Q: The target is a Holliday junction resolvase, with this sequence: MPDAVNPSIGAKAPPPFVSFFVPGKSAPQGSKRHVGRGHMVESSKDLKPWRSDVAVFAQQAMAGRPIYVETALAMELTFVLPRPLSLPKTKPTPPAIKKPDTDKLERAILDALTHVVYDDDSRVIDLHGRKRTAEIGETPGVSIFIAPATEWNWR

The starting nanobody, numbered sequentially along its chain, is: QVQLVESGGGSVQAGGSLRLSCAASGKNLRQYVLGWFRQAPGKEREGVAALFIEFGITYYADSVKGRFTVSLDNAKNTVYLQMNSLKPEDTALYYCAAASWYGSEFKDPSEVDYWGQGTQVTVSA

Modelled complex:
Amino acid sequence: MPDAVNPSIGAKAPPPFVSFFVPGKSAPQGSKRHVGRGHMVESSKDLKPWRSDVAVFAQQAMAGRPIYVETALAMELTFVLPRPLSLPKTKPTPPAIKKPDTDKLERAILDALTHVVYDDDSRVIDLHGRKRTAEIGETPGVSIFIAPATEWNWR
Amino acid sequence: QVQLVESGGGSVQAGGSLRLSCAASGKNLRQYVLGWFRQAPGKEREGVAALFIEFGITYYADSVKGRFTVSLDNAKNTVYLQMNSLKPEDTALYYCAAASWYGSEFKDPSEVDYWGQGTQVTVSA
Repeated sequence: MPDAVNPSIGAKAPPPFVSFFVPGKSAPQGSKRHVGRGHMVESSKDLKPWRSDVAVFAQQAMAGRPIYVETALAMELTFVLPRPLSLPKTKPTPPAIKKPDTDKLERAILDALTHVVYDDDSRVIDLHGRKRTAEIGETPGVSIFIAPATEWNWR
Repeated sequence: QVQLVESGGGSVQAGGSLRLSCAASGKNLRQYVLGWFRQAPGKEREGVAALFIEFGITYYADSVKGRFTVSLDNAKNTVYLQMNSLKPEDTALYYCAAASWYGSEFKDPSEVDYWGQGTQVTVSA
């Protein structure tokens, strides 16, 4: 399906909001490495599979409804990062103060959702992202909430 | 596995207030929407109010906006429904519910993964 800067979907409206959780290890976007001859590529081999998973879960959450087009959006993201395997289960859950950087995690999500939830990530005028370490027994992943910025009082 | 235990139901005259509680326990609670459905006699179960635990974002059915407030005590994993300006039409069995994030708008009972046993609210004219 070609992406539409201005999809003309006359039968139904976009959802009043969309929310979902994508299980998995969040991968950053924008970490580059050299591969020789001056070329740069994404340093994470996990990025493409991760973005694909995000898109699949987003498609399911959209349930065939039209995407947001030229709509000011608010977005909330929480990245739940895997608990370090070396950390004893009896230790308190540490803050997520190591890489990957929150903004690079956000970039992966924003790009993965383009043409799945909205026509352009520039529509997101209010972005609130956070990362934390998974608690014992908690599934790592990302929680996502998106809604029109003018219609909802986002906390 | 999530378990939900409601409390706080009862009888009140129109215009009165009640507060329902729902104590939640289980794994991955922050990945759920917790909230309330209700079922009046002879009617289908309908969504009332919901709270997205991870974000603290709340959602209300049009029929209760401005009258009902949902809130979370994060230390106890307990969701409250404060019901003000109650009407006889609010009489129903109220169910605490937990639904996964996958496409849930907390409107369709078929989207709910876990139910409480229900608590009766009766509003007299």

A: Every structure described here, and every gain, loss or lack of change in binding, is computed rather than measured.

Q: What does F55R, in the binder's CDR2, do?

A: It is predicted to impair binding severely. F55 rests against target residues E76, L77, S143, I144 and F145, whereas the arginine variant has no reliably predicted bound position. A flexible, charged side chain is probably a poor substitute for a flat ring on these strands, even with the acidic E76 nearby.

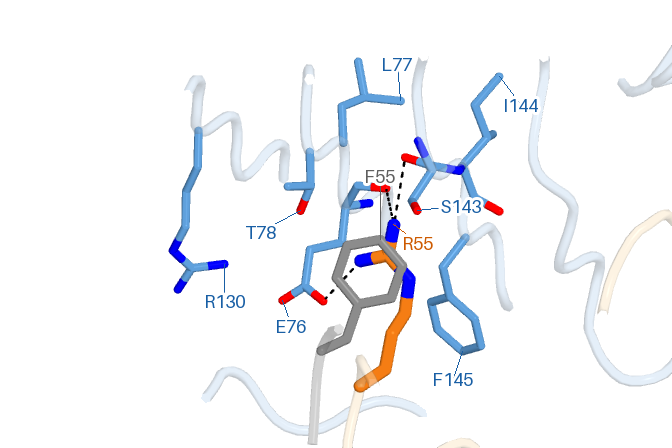
F55R beside target E76, L77 and F145, with the old side chain gray, the new one orange and target residues blue. In every panel, a dashed line is a polar contact in that particular model; only those that persist from model to model count as bonds in the text.

Q: What about I57R, in the same loop?

A: This replacement is predicted to impair binding. I57 lies against target F145 and W154. Arginine keeps F145, reaches W152 and forms a salt bridge with E76, but it also approaches the target's positive R155. That repulsion and the loss of a compact nonpolar side chain may outweigh the salt bridge.

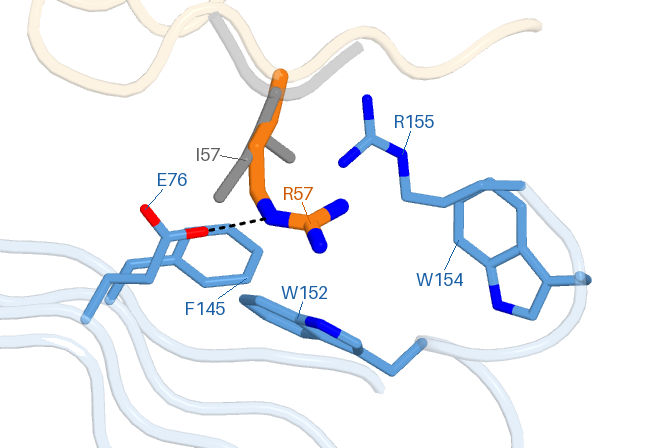
I57R with target E76, F145, W152, W154 and R155.

Q: How does F55D fare?

A: A large loss of binding is predicted. No dependable arrangement of the complex emerges, so there are no new contacts to interpret. Aspartate is presumably too short and polar to cover the ring's patch, and it would bring a negative charge near target E76.

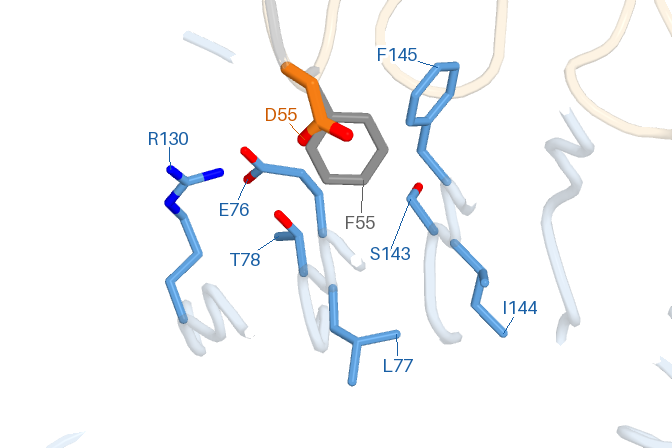
F55D laid onto the earlier design's pose, near target E76, R130 and F145.

Q: What happens with Y102N, in CDR3?

A: Binding is predicted to improve, and this variant becomes the best design so far. The tyrosine only grazes target S19, F20 and F57. Asparagine settles against target F17, and its backbone hydrogen-bonds to the backbone of S19. Removing a bulky, little-used ring may let the loop sit closer to that strand.

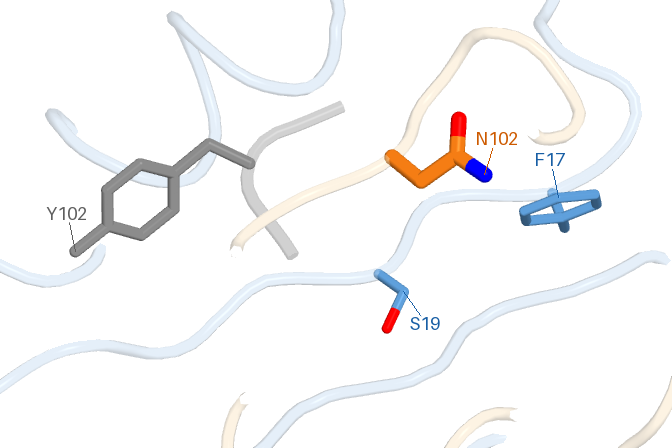
Y102N near target F17 and S19, with the old binder laid onto the new pose.

Q: With Y102N kept, what do N28T in CDR1 and E105V in CDR3 do together?

A: The pair is predicted to impair binding greatly. Binder N28 touches target E138 and T139 and hydrogen-bonds to both the side chain and backbone of T139, while threonine merely brushes G137 and E138. Binder E105 lies against target P16 and F17, and valine retains only P16. Elsewhere, binder W101 leaves target A61, and N102 loses its contacts with F17 and S19. The missing hydrogen bonds are a plausible cause, but the effects of the two replacements cannot be separated.

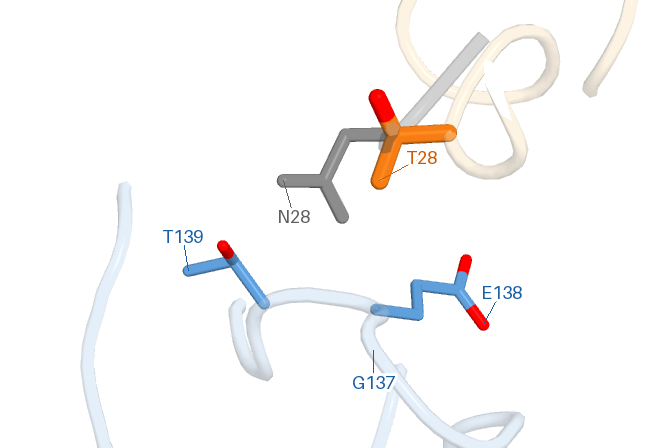
N28T beside target G137, E138 and T139.

Q: And F55Y combined with G103W, in CDR3?

A: Predicted binding is sharply impaired. Beforehand, F55 covers its patch of strands and the backbone of binder G103 hydrogen-bonds to target R65. Afterwards the binder cannot be placed with confidence. The added hydroxyl might suit that patch poorly, or tryptophan might crowd a loop that relies on glycine's flexibility, and this variant cannot tell those explanations apart.

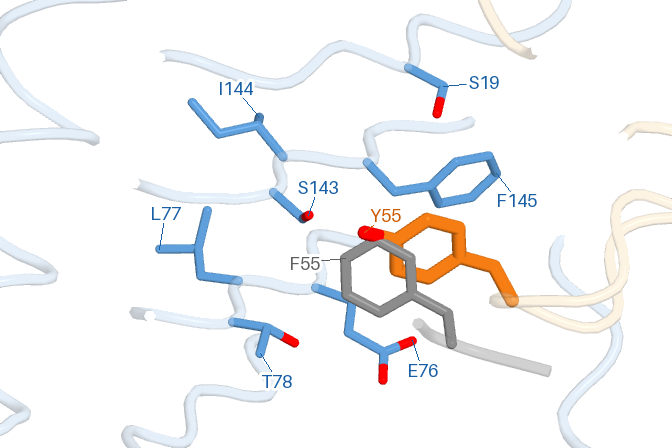
F55Y among target E76, L77, S143, I144 and F145.

Q: What does E54Y do in CDR2?

A: It is predicted to impair binding heavily. Binder E54 forms a salt bridge with target R132, hydrogen-bonds to T78 and touches S143, although it also sits near the negative E138. With tyrosine, no trustworthy binding geometry is found. Losing the charge that pairs with R132 is a likely reason.

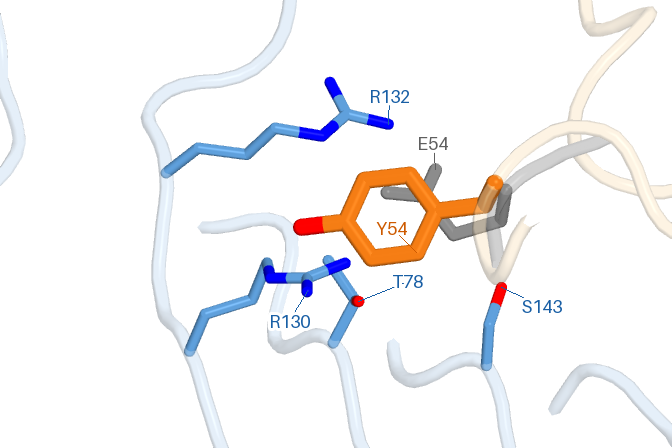
E54Y laid onto the earlier design's pose, with target T78, R132 and S143.

Q: And E54M, at the same position?

A: Here too, binding is predicted to be badly impaired, and the binder's placement is uncertain. Methionine is unbranched and close to glutamate in length, but it cannot form the salt bridge with target R132. That suggests tyrosine's bulk is not the whole problem.

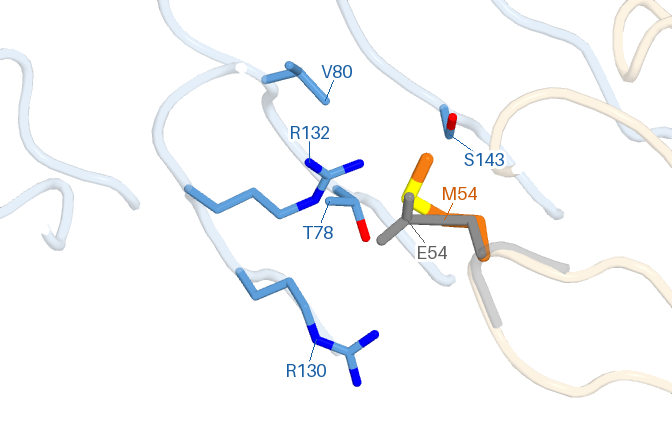
E54M laid onto the earlier design's pose, near target T78, V80 and R132.

Q: What about W101N together with E105Q, both in CDR3?

A: They are predicted to improve binding, and both join Y102N in the best design so far. W101 leans on target F20 and A61. Asparagine instead lies along S19 and F20, hydrogen-bonding to S19 and the backbone of F20, while its own backbone pairs with that of F21. Binder Q105 keeps glutamate's contacts with target P16 and F17 and adds a hydrogen bond to the F17 backbone.

The loop also adjusts: binder N102 gives up target F17, and its backbone bond with S19 passes to binder G103. Closer pairing with the target strand may explain the gain, though neither replacement can be credited alone.

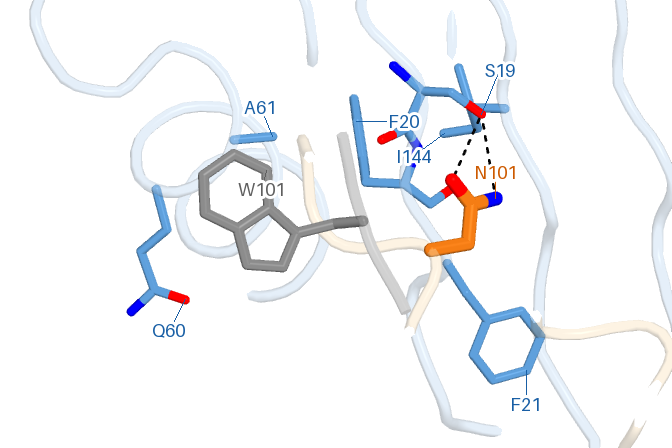
W101N with target S19, F20, F21 and A61.

Q: On that design, what is the effect of Q105D?

A: The prediction is impaired binding. Aspartate still touches target F17 but loses P16 and the hydrogen bond to the F17 backbone. Binder Q31 and N101 also lose hydrogen bonds to the backbones of target T139 and F21, respectively, and binder Y59 parts from F17. Aspartate is shorter and has no amide to donate a hydrogen bond, which may leave the loop less well anchored.

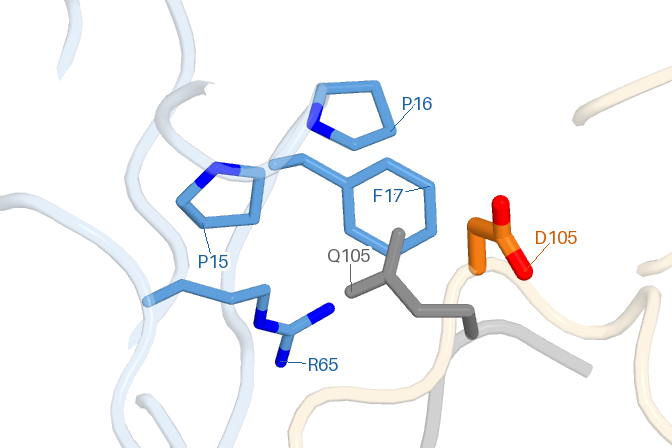
Q105D near target P15, P16, F17 and R65.

Q: How does N101I fare?

A: It is predicted to improve binding and is carried forward. Asparagine's hydrogen bonds give way to a bond from the isoleucine backbone to target S19, and the new side chain nestles against F20 and F21. Binder N102 now touches target F20 and hydrogen-bonds to the F21 backbone. Nonpolar contact with the phenylalanines, with a neighbour taking over some hydrogen bonding, seems to outweigh the losses elsewhere: binder Q31 lets go of target T139, E54 of S143, and Y59 of F17.

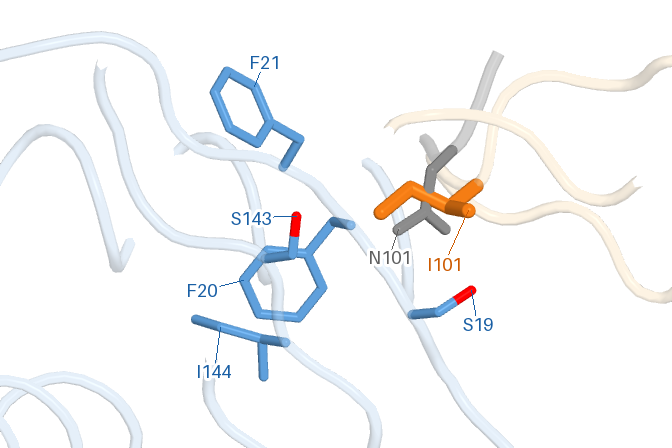
N101I beside target S19, F20 and F21.

Q: What does Y59V do in CDR2?

A: Predicted binding is about the same, so the best design so far keeps tyrosine. Y59 rests on target W152 and W154, while valine touches F17 and W152. One nonpolar contact appears to make up for another.

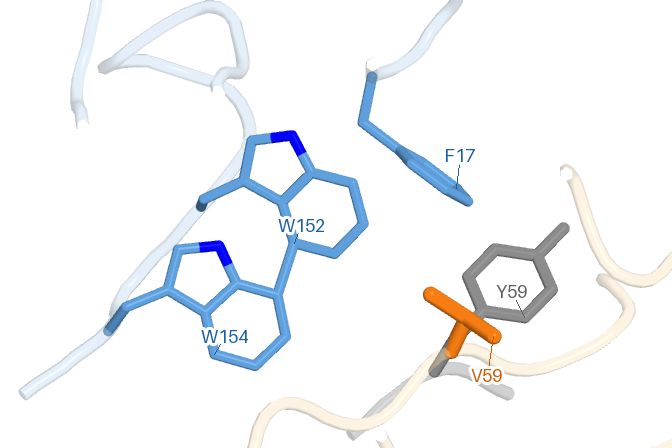
Y59V with target F17, W152 and W154.

Q: What about E54L?

A: Leucine is predicted to impair binding severely. In the best design so far, E54 touches target T78 and still pairs with R132, whereas the leucine variant yields no convincing complex. As with methionine, a nonpolar side chain apparently cannot stand in for the charge.

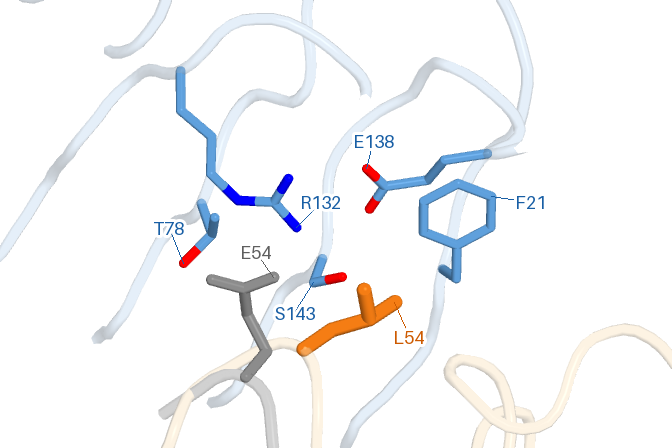
E54L near target T78, R132 and E138.

Q: And E54Y, now that CDR3 carries I101 and Q105?

A: Binding is again predicted to be greatly impaired. This time the tyrosine has a defined place, against target F21, T78 and S143, with a hydrogen bond to E138. Those contacts look reasonable, but the salt bridge with R132 is gone, and they do not seem to compensate for it.

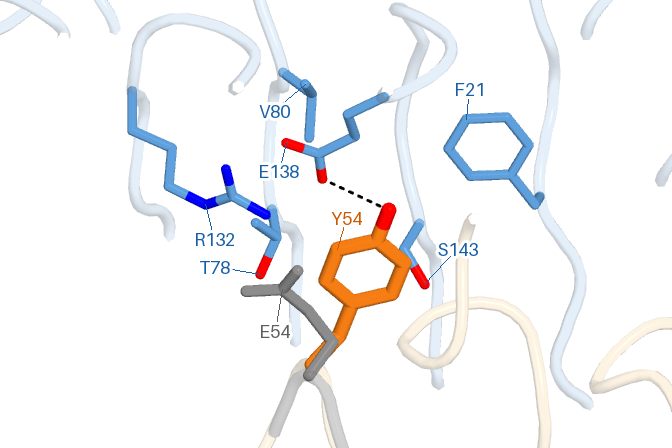
E54Y among target F21, T78, R132, E138 and S143.

Q: What happens with F55V?

A: This variant is predicted to impair binding. Where phenylalanine spans target E76, L77 and S143 through F145, valine only skims E76 and T78, and binder F52 loses contact with target S19. Being nonpolar is apparently not enough here, and the ring's size and reach probably matter too.

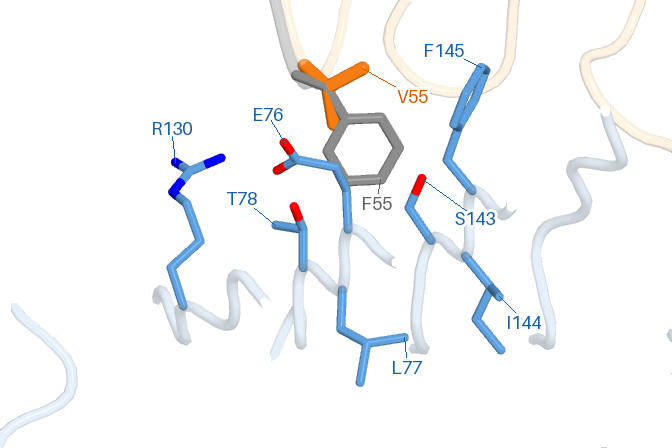
F55V with target E76, T78, S143 and F145.

Q: How about Y59F?

A: It leaves predicted binding essentially unchanged, and Y59 stays. Phenylalanine keeps the contact with target W152 and drops the one with W154, suggesting that neither that contact nor the hydroxyl contributes much.

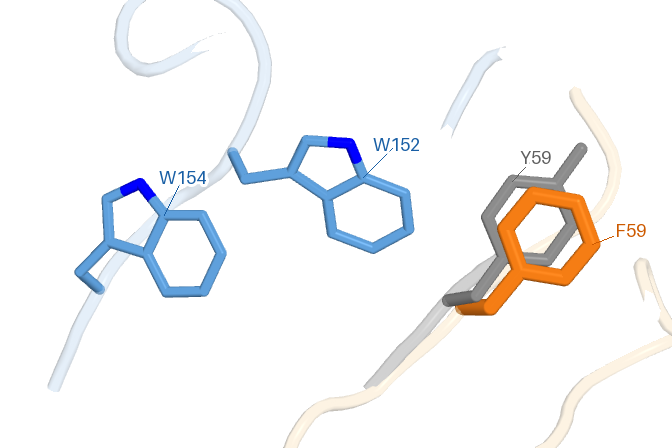
Y59F beside target W152 and W154.

Q: What does N28P do in CDR1?

A: Proline is predicted to impair binding and is not kept. The hydrogen bonds from N28 to the side chain and backbone of target T139 disappear, and proline makes no lasting contact with the target. Binder F52 also loses target S19. Proline lacks asparagine's hydrogen-bond donors and restricts the backbone, either of which could loosen CDR1.

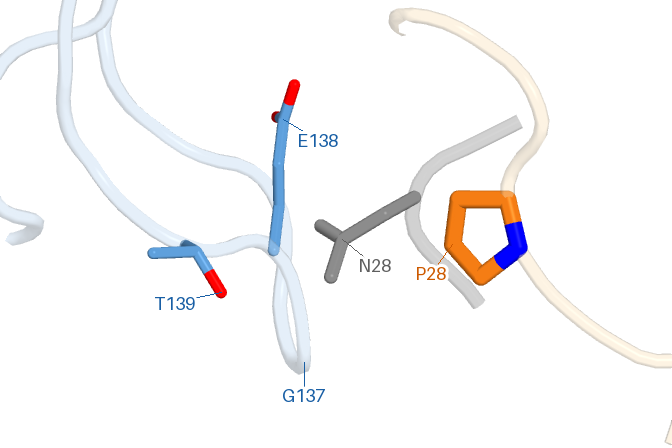
N28P near target G137, E138 and T139.

Q: Which design is best overall?

A: The one carrying W101I, Y102N and E105Q, all in CDR3, with position 101 reached by way of asparagine. It is predicted to bind far better than the starting nanobody, and its interface is modelled with confidence.

Its sequence is: QVQLVESGGGSVQAGGSLRLSCAASGKNLRQYVLGWFRQAPGKEREGVAALFIEFGITYYADSVKGRFTVSLDNAKNTVYLQMNSLKPEDTALYYCAAASINGSQFKDPSEVDYWGQGTQVTVSA

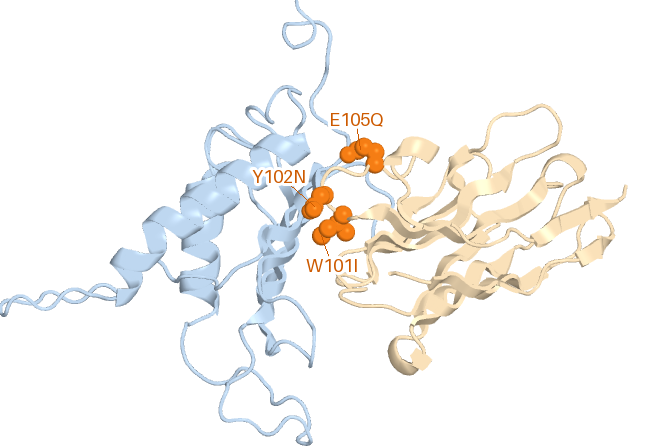
The whole final complex, with the target pale blue, the binder pale orange and the side chains that differ from the start as orange spheres.

Q: What does this target want from a binder?

A: In CDR2, the predictions favor glutamate at binder position 54, paired with target R132, and phenylalanine at 55, spread across the strands bearing target L77 and F145. Isoleucine at 57 suits target F145 and W154 better than arginine does. Binder F52 also contacts target F17, S19 and F145, though no variant tests it. Position 59 is more tolerant, with tyrosine, phenylalanine and valine all reaching target W152.

In CDR3, they favor a loop that follows the target from F17 to F21, combining nonpolar contact with backbone hydrogen bonds. Isoleucine at 101, asparagine at 102 and glutamine at 105 provide this, along with the backbone of binder G103. In CDR1, they favor asparagine at 28, hydrogen-bonded to target T139.

The predictions argue against uncharged replacements such as methionine, leucine or tyrosine at 54, charged or small side chains at 55, arginine at 57, aspartate at 105 and proline at 28. Large aromatic rings are not favored everywhere: one serves well at 55, while smaller side chains are predicted to bind better at 101 and 102.